A binder to this site on the ribonuclease P protein component of the Solemya velesiana gill symbiont must cover exposed phenylalanine and methionine side chains while accommodating the charged and polar groups around them. Burying nonpolar surface is generally favorable, whereas stripping water from a charge is costly unless a partner replaces it.

Target sequence: MTAVKARFPRSSRLLKPAEFSRVFERPGKSVDNCFTVFYRSNDLEGPRLGLAISKKNVRRAVDRNLIKRLIRESFRIRQPQLGGLDIIVMARRNLPIGDRSALRDSLDKHWSNLVKRNKKR

Starting nanobody sequence: QVQLVESGGGLVQAGGSLTLSCVASGRISNDYWVGWFRQAPGKEREFVAAILLIIGVTNYADSVKGRFTISRDDAKNTVYLQMNSLKPEETAVYYCAAVSLLSDSIRSGEYDYWGQGTQVTVSS

Predicted starting complex, target first:
Amino acid sequence: MTAVKARFPRSSRLLKPAEFSRVFERPGKSVDNCFTVFYRSNDLEGPRLGLAISKKNVRRAVDRNLIKRLIRESFRIRQPQLGGLDIIVMARRNLPIGDRSALRDSLDKHWSNLVKRNKKR
Amino acid sequence: QVQLVESGGGLVQAGGSLTLSCVASGRISNDYWVGWFRQAPGKEREFVAAILLIIGVTNYADSVKGRFTISRDDAKNTVYLQMNSLKPEETAVYYCAAVSLLSDSIRSGEYDYWGQGTQVTVSS
Repeated sequence: MTAVKARFPRSSRLLKPAEFSRVFERPGKSVDNCFTVFYRSNDLEGPRLGLAISKKNVRRAVDRNLIKRLIRESFRIRQPQLGGLDIIVMARRNLPIGDRSALRDSLDKHWSNLVKRNKKR
Repeated sequence: QVQLVESGGGLVQAGGSLTLSCVASGRISNDYWVGWFRQAPGKEREFVAAILLIIGVTNYADSVKGRFTISRDDAKNTVYLQMNSLKPEETAVYYCAAVSLLSDSIRSGEYDYWGQGTQVTVSS
């Protein structure tokens, strides 16, 4: 018996190539200047998060790690509202890496968009 | 805006091997699926294999798993389909196709760009 809601556990992560492939075959999408967020319904009790933060779009490793941390933290906060979605976040080129507030606001808007789209099912 | 040119088709004996190539040009980017479909005479076109360029994940039709391998060479903008242990029923025109993750077509499983096709004939 595990306290699933205490942290961001590995069961809430997309890690295997097949898990990414499933989302990318037929993704829903939410797009802005900072991120492109892809999603697909799963048959699970809660959401899972995968990250596709490429060197081509975010050159410096320190910046990629910062962005990954911001995404995970933002996801954890909204996790109870997201329902059964597999979600992949891709960073856009030219995102304002030095403006954490803008990045966080963008992520929160994406989560809200996903919640709305999930309700319409 | 994306052009796809296939090559490498031909005649091969059953059990033999063949490699198809698809050279992509134009406004193709890493957020594309690039893959292969085939159509035998009198049959519907069917999916064979695809690769997503940004992260290299692959999909295969069940009928070809373990025998076919899709791969890419990013420097040459080329996607390859290595076909081993070919069967006569795999005789078909093989098409390269591409679709962006951002395209509306992807939600219905459709591909937007298609090559002219290359003939593969597997003799008994």

All structures and outcomes here are inferred from computational predictions rather than measured. Numbering is sequential along each chain and follows no antibody scheme, and residues belong to the binder unless assigned to the target. Each variant is compared with the parent sequence, the best design at that point.

In the starting model, Trp33 of CDR1, Leu52 and Ile55 of CDR2, and Leu101 of CDR3 surround Phe24 on a target helix. Leu101 and Leu102 cover Phe38 on a target strand, while Asn59 and Asp104 engage the polar rim.

Changing leucine 102 to phenylalanine, serine 108 to leucine and glycine 109 to glutamine reduces predicted target engagement. Leu102 originally rests on target Phe38 and forms a backbone hydrogen bond to target Lys29, while the other two CDR3 residues only graze target Arg26. The variant cannot be placed reliably, so its contacts are unknown.

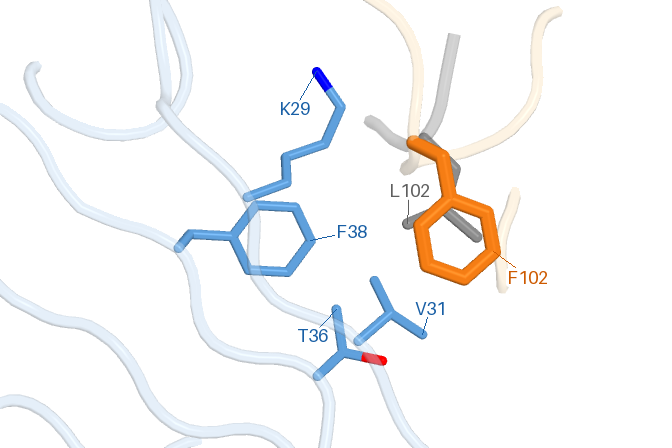
Leucine 102 to phenylalanine near target Lys29, Val31, Thr36 and Phe38, with the old side chain gray, the new one orange and target residues blue. In every panel, a dashed line is a polar contact in that particular model; the text follows the consensus of the predictions, so the two can differ.

If we change isoleucine 55 to valine, isoleucine 106 to serine and arginine 107 to tryptophan, the prediction is looser binding. In the parent, Ile55 meets target Phe20 and Phe24, and Ile106 meets target Glu25 and Pro27. Shortening both may sacrifice packing, although the bulky ring at peripheral position 107 could also contribute.

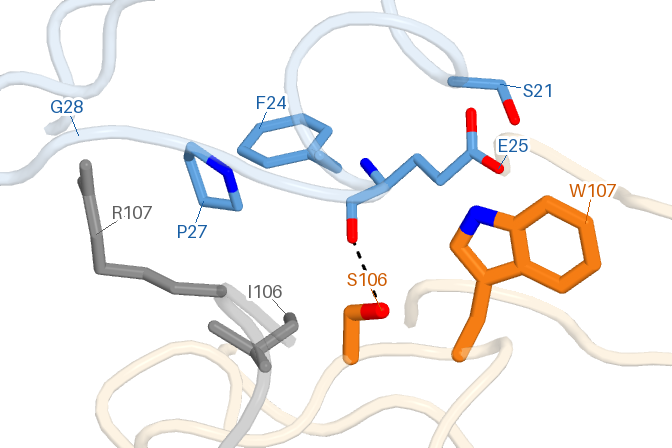
Isoleucine 106 to serine and arginine 107 to tryptophan near target Phe24, Glu25 and Pro27.

Taken together, leucine 52 to isoleucine, asparagine 59 to tyrosine and serine 103 to arginine seem to hurt predicted binding. Leu52 contacts target Phe24, Ser103 brushes target Lys29, and Asn59 hydrogen bonds to target Ser21 and Glu25. Tyrosine may be too large to preserve those bonds, and arginine may repel the lysine, but no dependable structure separates these possibilities.

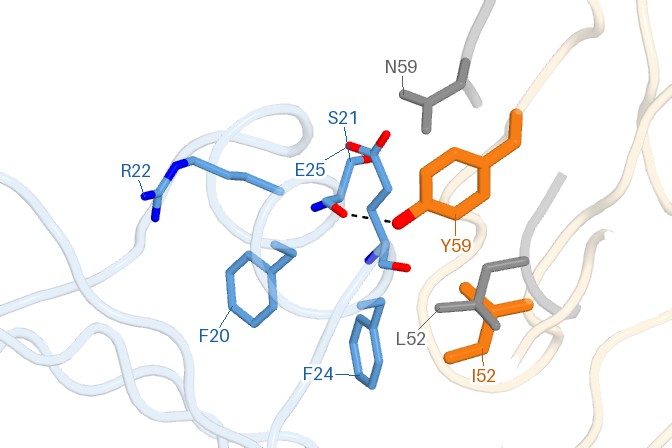
Asparagine 59 to tyrosine and leucine 52 to isoleucine near target Ser21, Phe24 and Glu25.

The effect of asparagine 30 to tryptophan, leucine 101 to tyrosine and leucine 102 to serine is a large reduction in computed engagement. Asn30 scarcely reaches target Lys56, whereas both leucines lie against target Phe38. Their hydroxyl-bearing replacements plausibly suit that ring less well, though the new arrangement is unresolved.

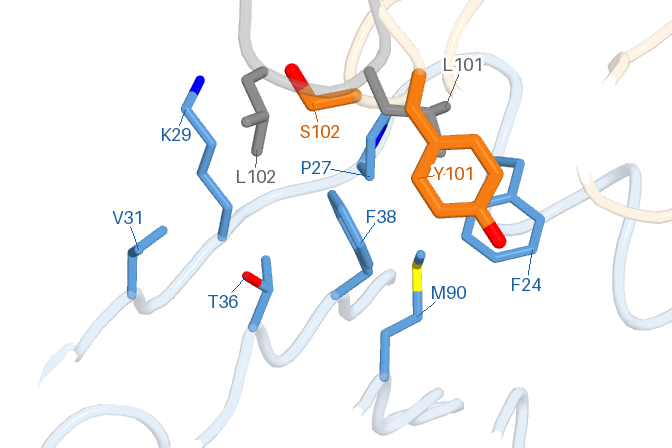
Leucine 101 to tyrosine and leucine 102 to serine, overlaid on the parent pose near target Phe24, Lys29 and Phe38.

If we introduce leucine 102 to isoleucine alone, much looser binding is expected. The residues are isomers, so the loss of a well-defined complex points to shape. Branching next to the backbone may disturb the fit on target Phe38 or the hydrogen bond to target Lys29.

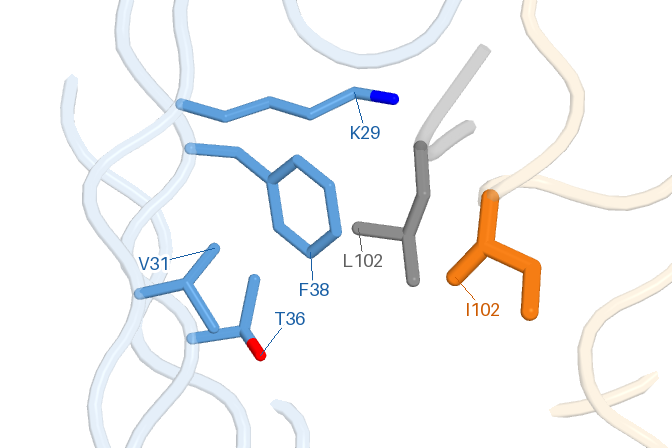
Leucine 102 to isoleucine near target Lys29, Val31, Thr36 and Phe38.

In CDR1, asparagine 30 to aspartate appears to weaken predicted binding. A carboxylate could in principle turn the marginal contact with target Lys56 into a salt bridge, yet no reliable binding mode emerges. The contacts do not explain this result.

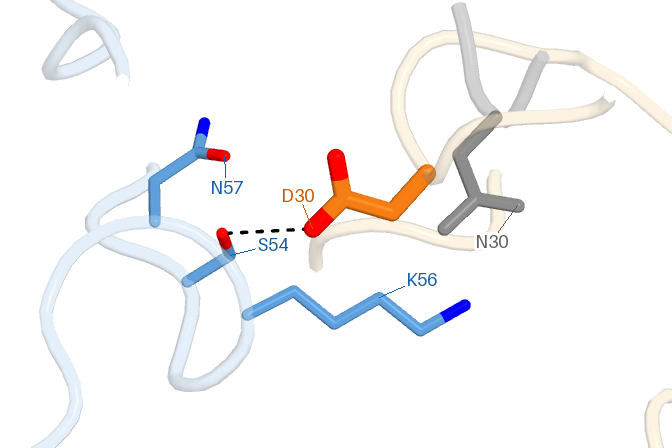
Asparagine 30 to aspartate near target Ser54, Lys56 and Asn57.

With isoleucine 55 to valine, leucine 101 to phenylalanine and leucine 102 to phenylalanine, modelled engagement falls sharply. All three original side chains touch target phenylalanines. The variant's placement is uncertain, but adjacent rigid rings may crowd target Phe38, and valine may fall short of target Phe20 and Phe24.

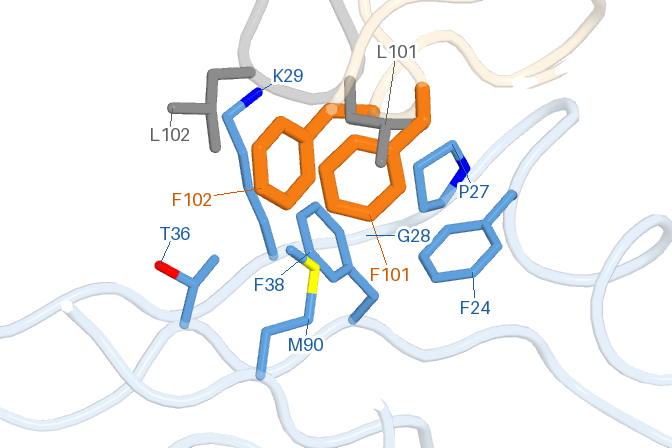
Leucines 101 and 102 to phenylalanine, overlaid on the parent pose near target Phe24, Phe38 and Met90.

If we change leucine 52 to phenylalanine and isoleucine 106 to tyrosine, predicted binding becomes far looser. The parent fits these aliphatic residues against target Phe24 and against target Glu25 and Pro27, respectively. Aromatic replacements may need more room than is available, consistent with the lack of a settled orientation.

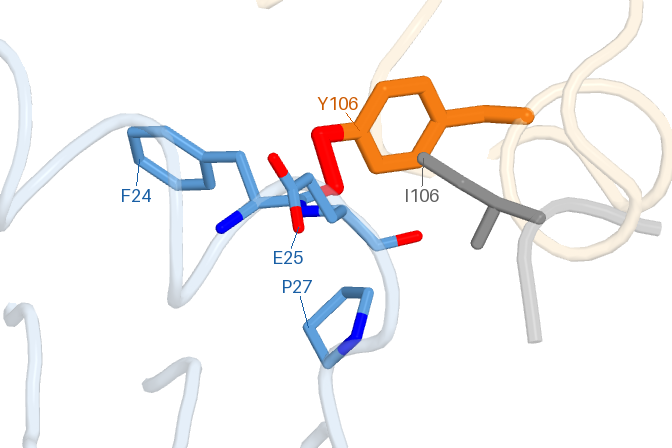
Isoleucine 106 to tyrosine near target Phe24, Glu25 and Pro27.

The combination of isoleucine 54 to valine, valine 57 to phenylalanine and leucine 101 to glutamate seems to hurt computed binding severely. In the parent, Ile54 covers target Met90, and Val57 lies on target Pro17 and Ser21. The variant resizes both and puts a charge where Leu101 meets aromatic rings, so any of the three could contribute.

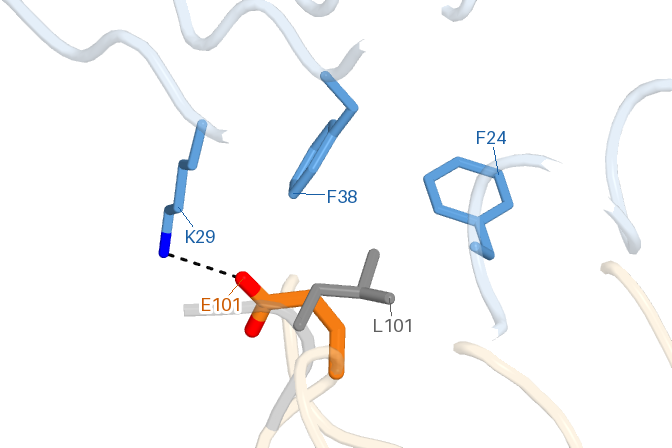
Leucine 101 to glutamate near target Phe24, Lys29 and Phe38.

Changing tryptophan 33 to tyrosine and serine 108 to glutamine greatly reduces predicted engagement. Trp33 lies against target Phe24 and Glu25 and hydrogen bonds to the backbone of the former, while Ser108 only skims target Arg26. Tyrosine may not reproduce the indole's geometry, although the substitution is not isolated and its contacts are undetermined.

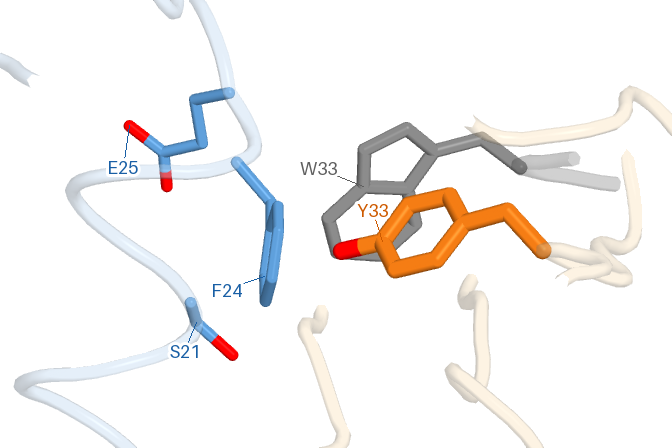
Tryptophan 33 to tyrosine near target Ser21, Phe24 and Glu25.

If we introduce leucine 101 to glutamate by itself, the model predicts much looser binding and no definite complex. Target Phe24 and Phe38, the leucine's partners, offer little to compensate a carboxylate for losing its water. This substitution could therefore account for the decline of the earlier variant containing it.

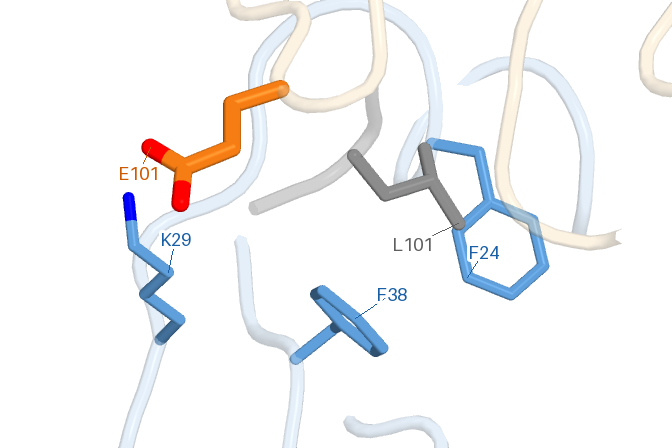
Leucine 101 to glutamate, overlaid on the parent pose near target Phe24, Lys29 and Phe38.

In CDR3, serine 100 to histidine seems to help predicted binding greatly. Neither residue contacts the target consistently, but the nanobody shifts. The backbones of Leu53 and Ile54 gain hydrogen bonds to target Lys56 and Ser54, respectively, and Ile54 also settles against that serine. Meanwhile, Trp33 loses its hydrogen bond and its contact with target Glu25, and Ile55 leaves target Phe20. The benefit is presumably indirect, perhaps through the conformation of CDR3. This variant becomes the parent sequence.

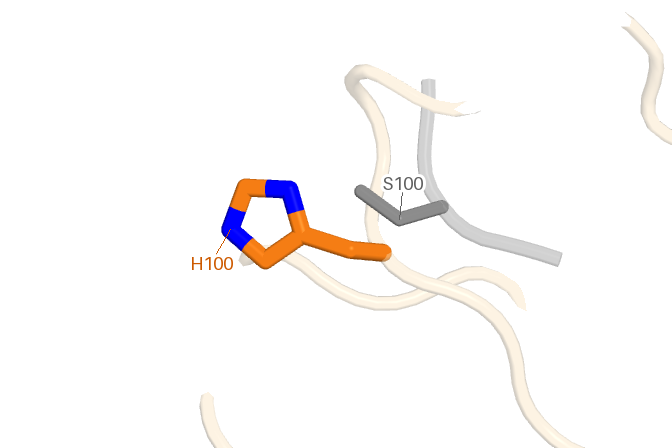
Serine 100 to histidine, with no target residue close enough to be drawn.

The effect of asparagine 59 to arginine with isoleucine 106 to tyrosine is a steep drop in modelled engagement. In the new parent, Asn59 still bonds to target Ser21 and Glu25, while Ile106 only grazes target Phe24 and Glu25. Arginine could complement the glutamate, but no stable placement is found, and either replacement may be too large.

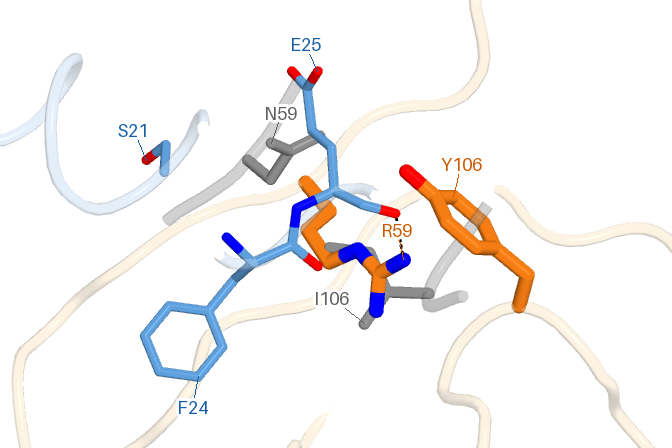
Asparagine 59 to arginine and isoleucine 106 to tyrosine near target Ser21, Phe24 and Glu25.

If we change asparagine 30 to aspartate and isoleucine 54 to serine, far looser binding is predicted. Asp30 does form a salt bridge with target Lys56. However, the new serine hardly reaches the surface that Ile54 covers, comprising target Ser54, Lys56 and Met90. The backbone hydrogen bonds from positions 53 and 54 disappear, as does the bond from Asn59 to target Glu25. One ion pair apparently cannot offset these losses.

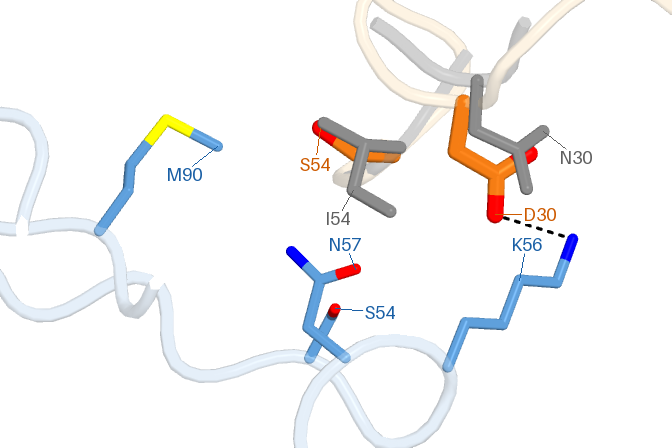
Isoleucine 54 to serine and asparagine 30 to aspartate near target Ser54, Lys56, Asn57 and Met90.

Together, leucine 101 to isoleucine and serine 105 to asparagine appear to strengthen predicted binding. Leu101 in this parent contacts only target Phe38, whereas Ile101 also reaches target Phe24 and Met90. Position 105 trades a glancing contact with target Glu25 for packing against target Arg26. Ile106 gains packing and a backbone-to-backbone hydrogen bond with target Glu25, and Asn30 closes on target Lys56. CDR3 seems better seated, though the credit cannot be divided, and both substitutions are carried forward.

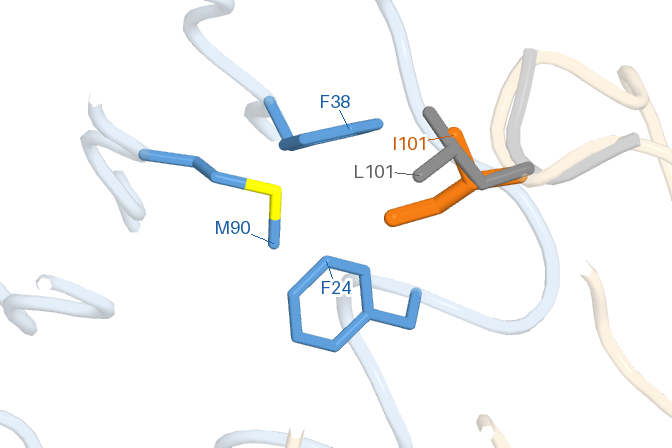
Leucine 101 to isoleucine near target Phe24, Phe38 and Met90.

With isoleucine 54 to glutamine, asparagine 59 to lysine and aspartate 104 to tyrosine, computed engagement is greatly reduced. Gln54 retains target Met90 but loses target Ser54. Lys59 touches target Glu25 without either of the asparagine's hydrogen bonds, and Tyr104 forfeits the salt bridge to target Lys29. Leu102, Asn105 and Ile106 also lose contacts, which together seem to outweigh new ones from Asn30 to target Asn57 and from Ile55 to target Met90.

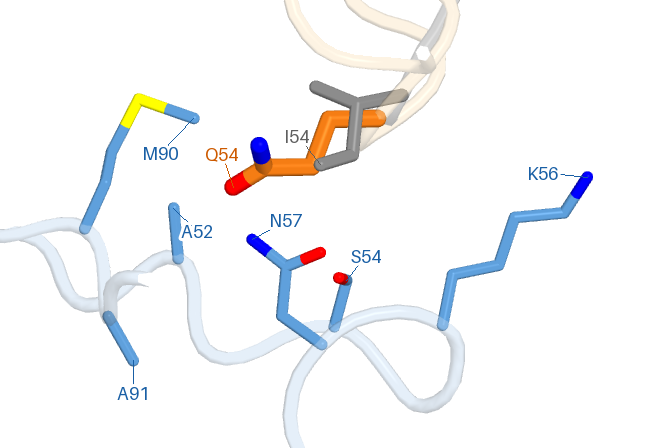
Isoleucine 54 to glutamine near target Ala52, Ser54, Lys56 and Met90.

If we introduce isoleucine 106 to valine, the expected result is much looser binding. Valine is only one carbon smaller, yet it loses the packing and backbone hydrogen bond with target Glu25. Asn59 also loses its bonds to target Ser21 and Glu25, and Asn105 leaves target Arg26. The full isoleucine side chain thus appears to hold neighboring polar contacts in register.

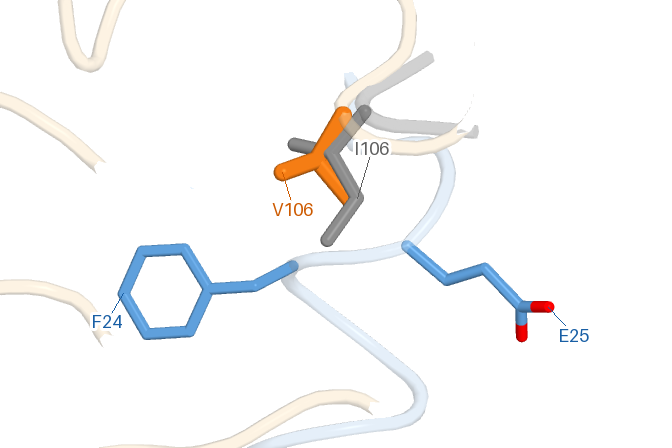
Isoleucine 106 to valine near target Phe24 and Glu25.

As a group, leucine 52 to isoleucine, serine 103 to alanine and glutamate 110 to lysine seem to help predicted binding. Ile52 remains on target Phe24, Ala103 stays at the margin of target Pro27 and Lys29, and position 110 has no persistent partner before or after. Asn30 loses its packing against target Lys56, so the contacts offer no clear reason for the gain. All three substitutions are retained.

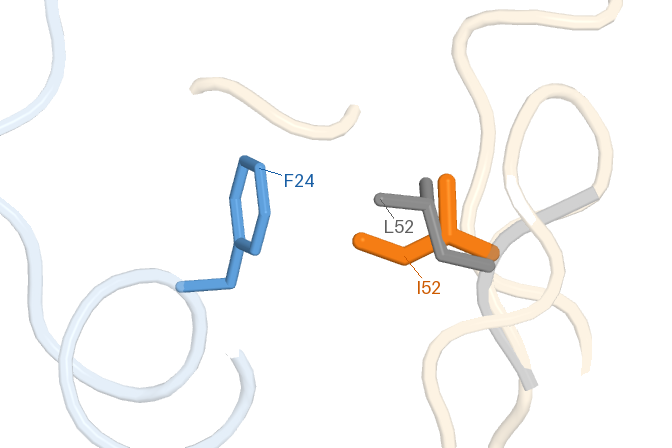
Leucine 52 to isoleucine near target Phe24.

This last variant is the best overall, with a confidently modelled interface and far better predicted binding than the starting nanobody. It carries Ile52, His100, Ile101, Ala103, Asn105 and Lys110.

Final sequence: QVQLVESGGGLVQAGGSLTLSCVASGRISNDYWVGWFRQAPGKEREFVAAIILIIGVTNYADSVKGRFTISRDDAKNTVYLQMNSLKPEETAVYYCAAVHILADNIRSGKYDYWGQGTQVTVSS

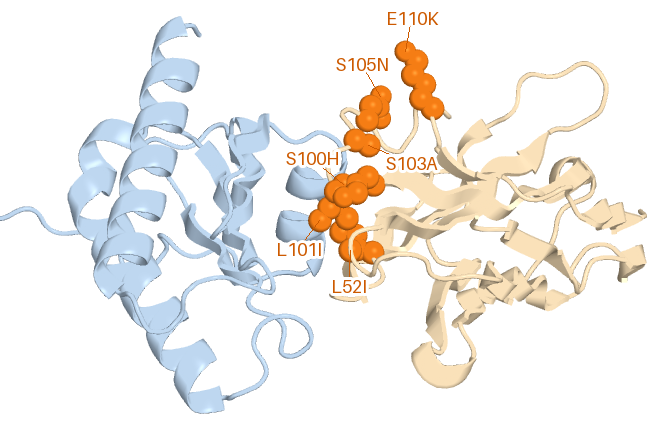
The final complex, with the target pale blue, the binder pale orange and side chains that differ from the start as orange spheres.

The predictions favor a closely fitted, mostly aliphatic cover for the target's nonpolar patch. Trp33, Ile52, Ile55 and Val57 enclose target Phe24, Ile101 and Leu102 cover target Phe38, and Ile55 and Ile101 reach target Met90. Shape appears to matter as much as hydrophobicity, with leucine preferred over isoleucine at 102 and isoleucine over valine at 106. Histidine is favored at 100 despite lacking a steady target contact.

At the rim, the favored design keeps Asn59 bonded to target Ser21 and Glu25, and Ile54 against target Ser54 and Lys56. It pairs Asp104 with target Lys29, Arg107 with target Glu25 and framework Asp74 with target Lys56, although Arg72 brings a like charge near that last lysine. The predictions argue directly against glutamate at 101, and aspartate at 30 brings no net benefit. On the weaker evidence of combined substitutions, they also disfavor aromatic rings at 52, 101, 102 and 106, polar residues at 54, and replacement of Trp33, Asn59 or Asp104.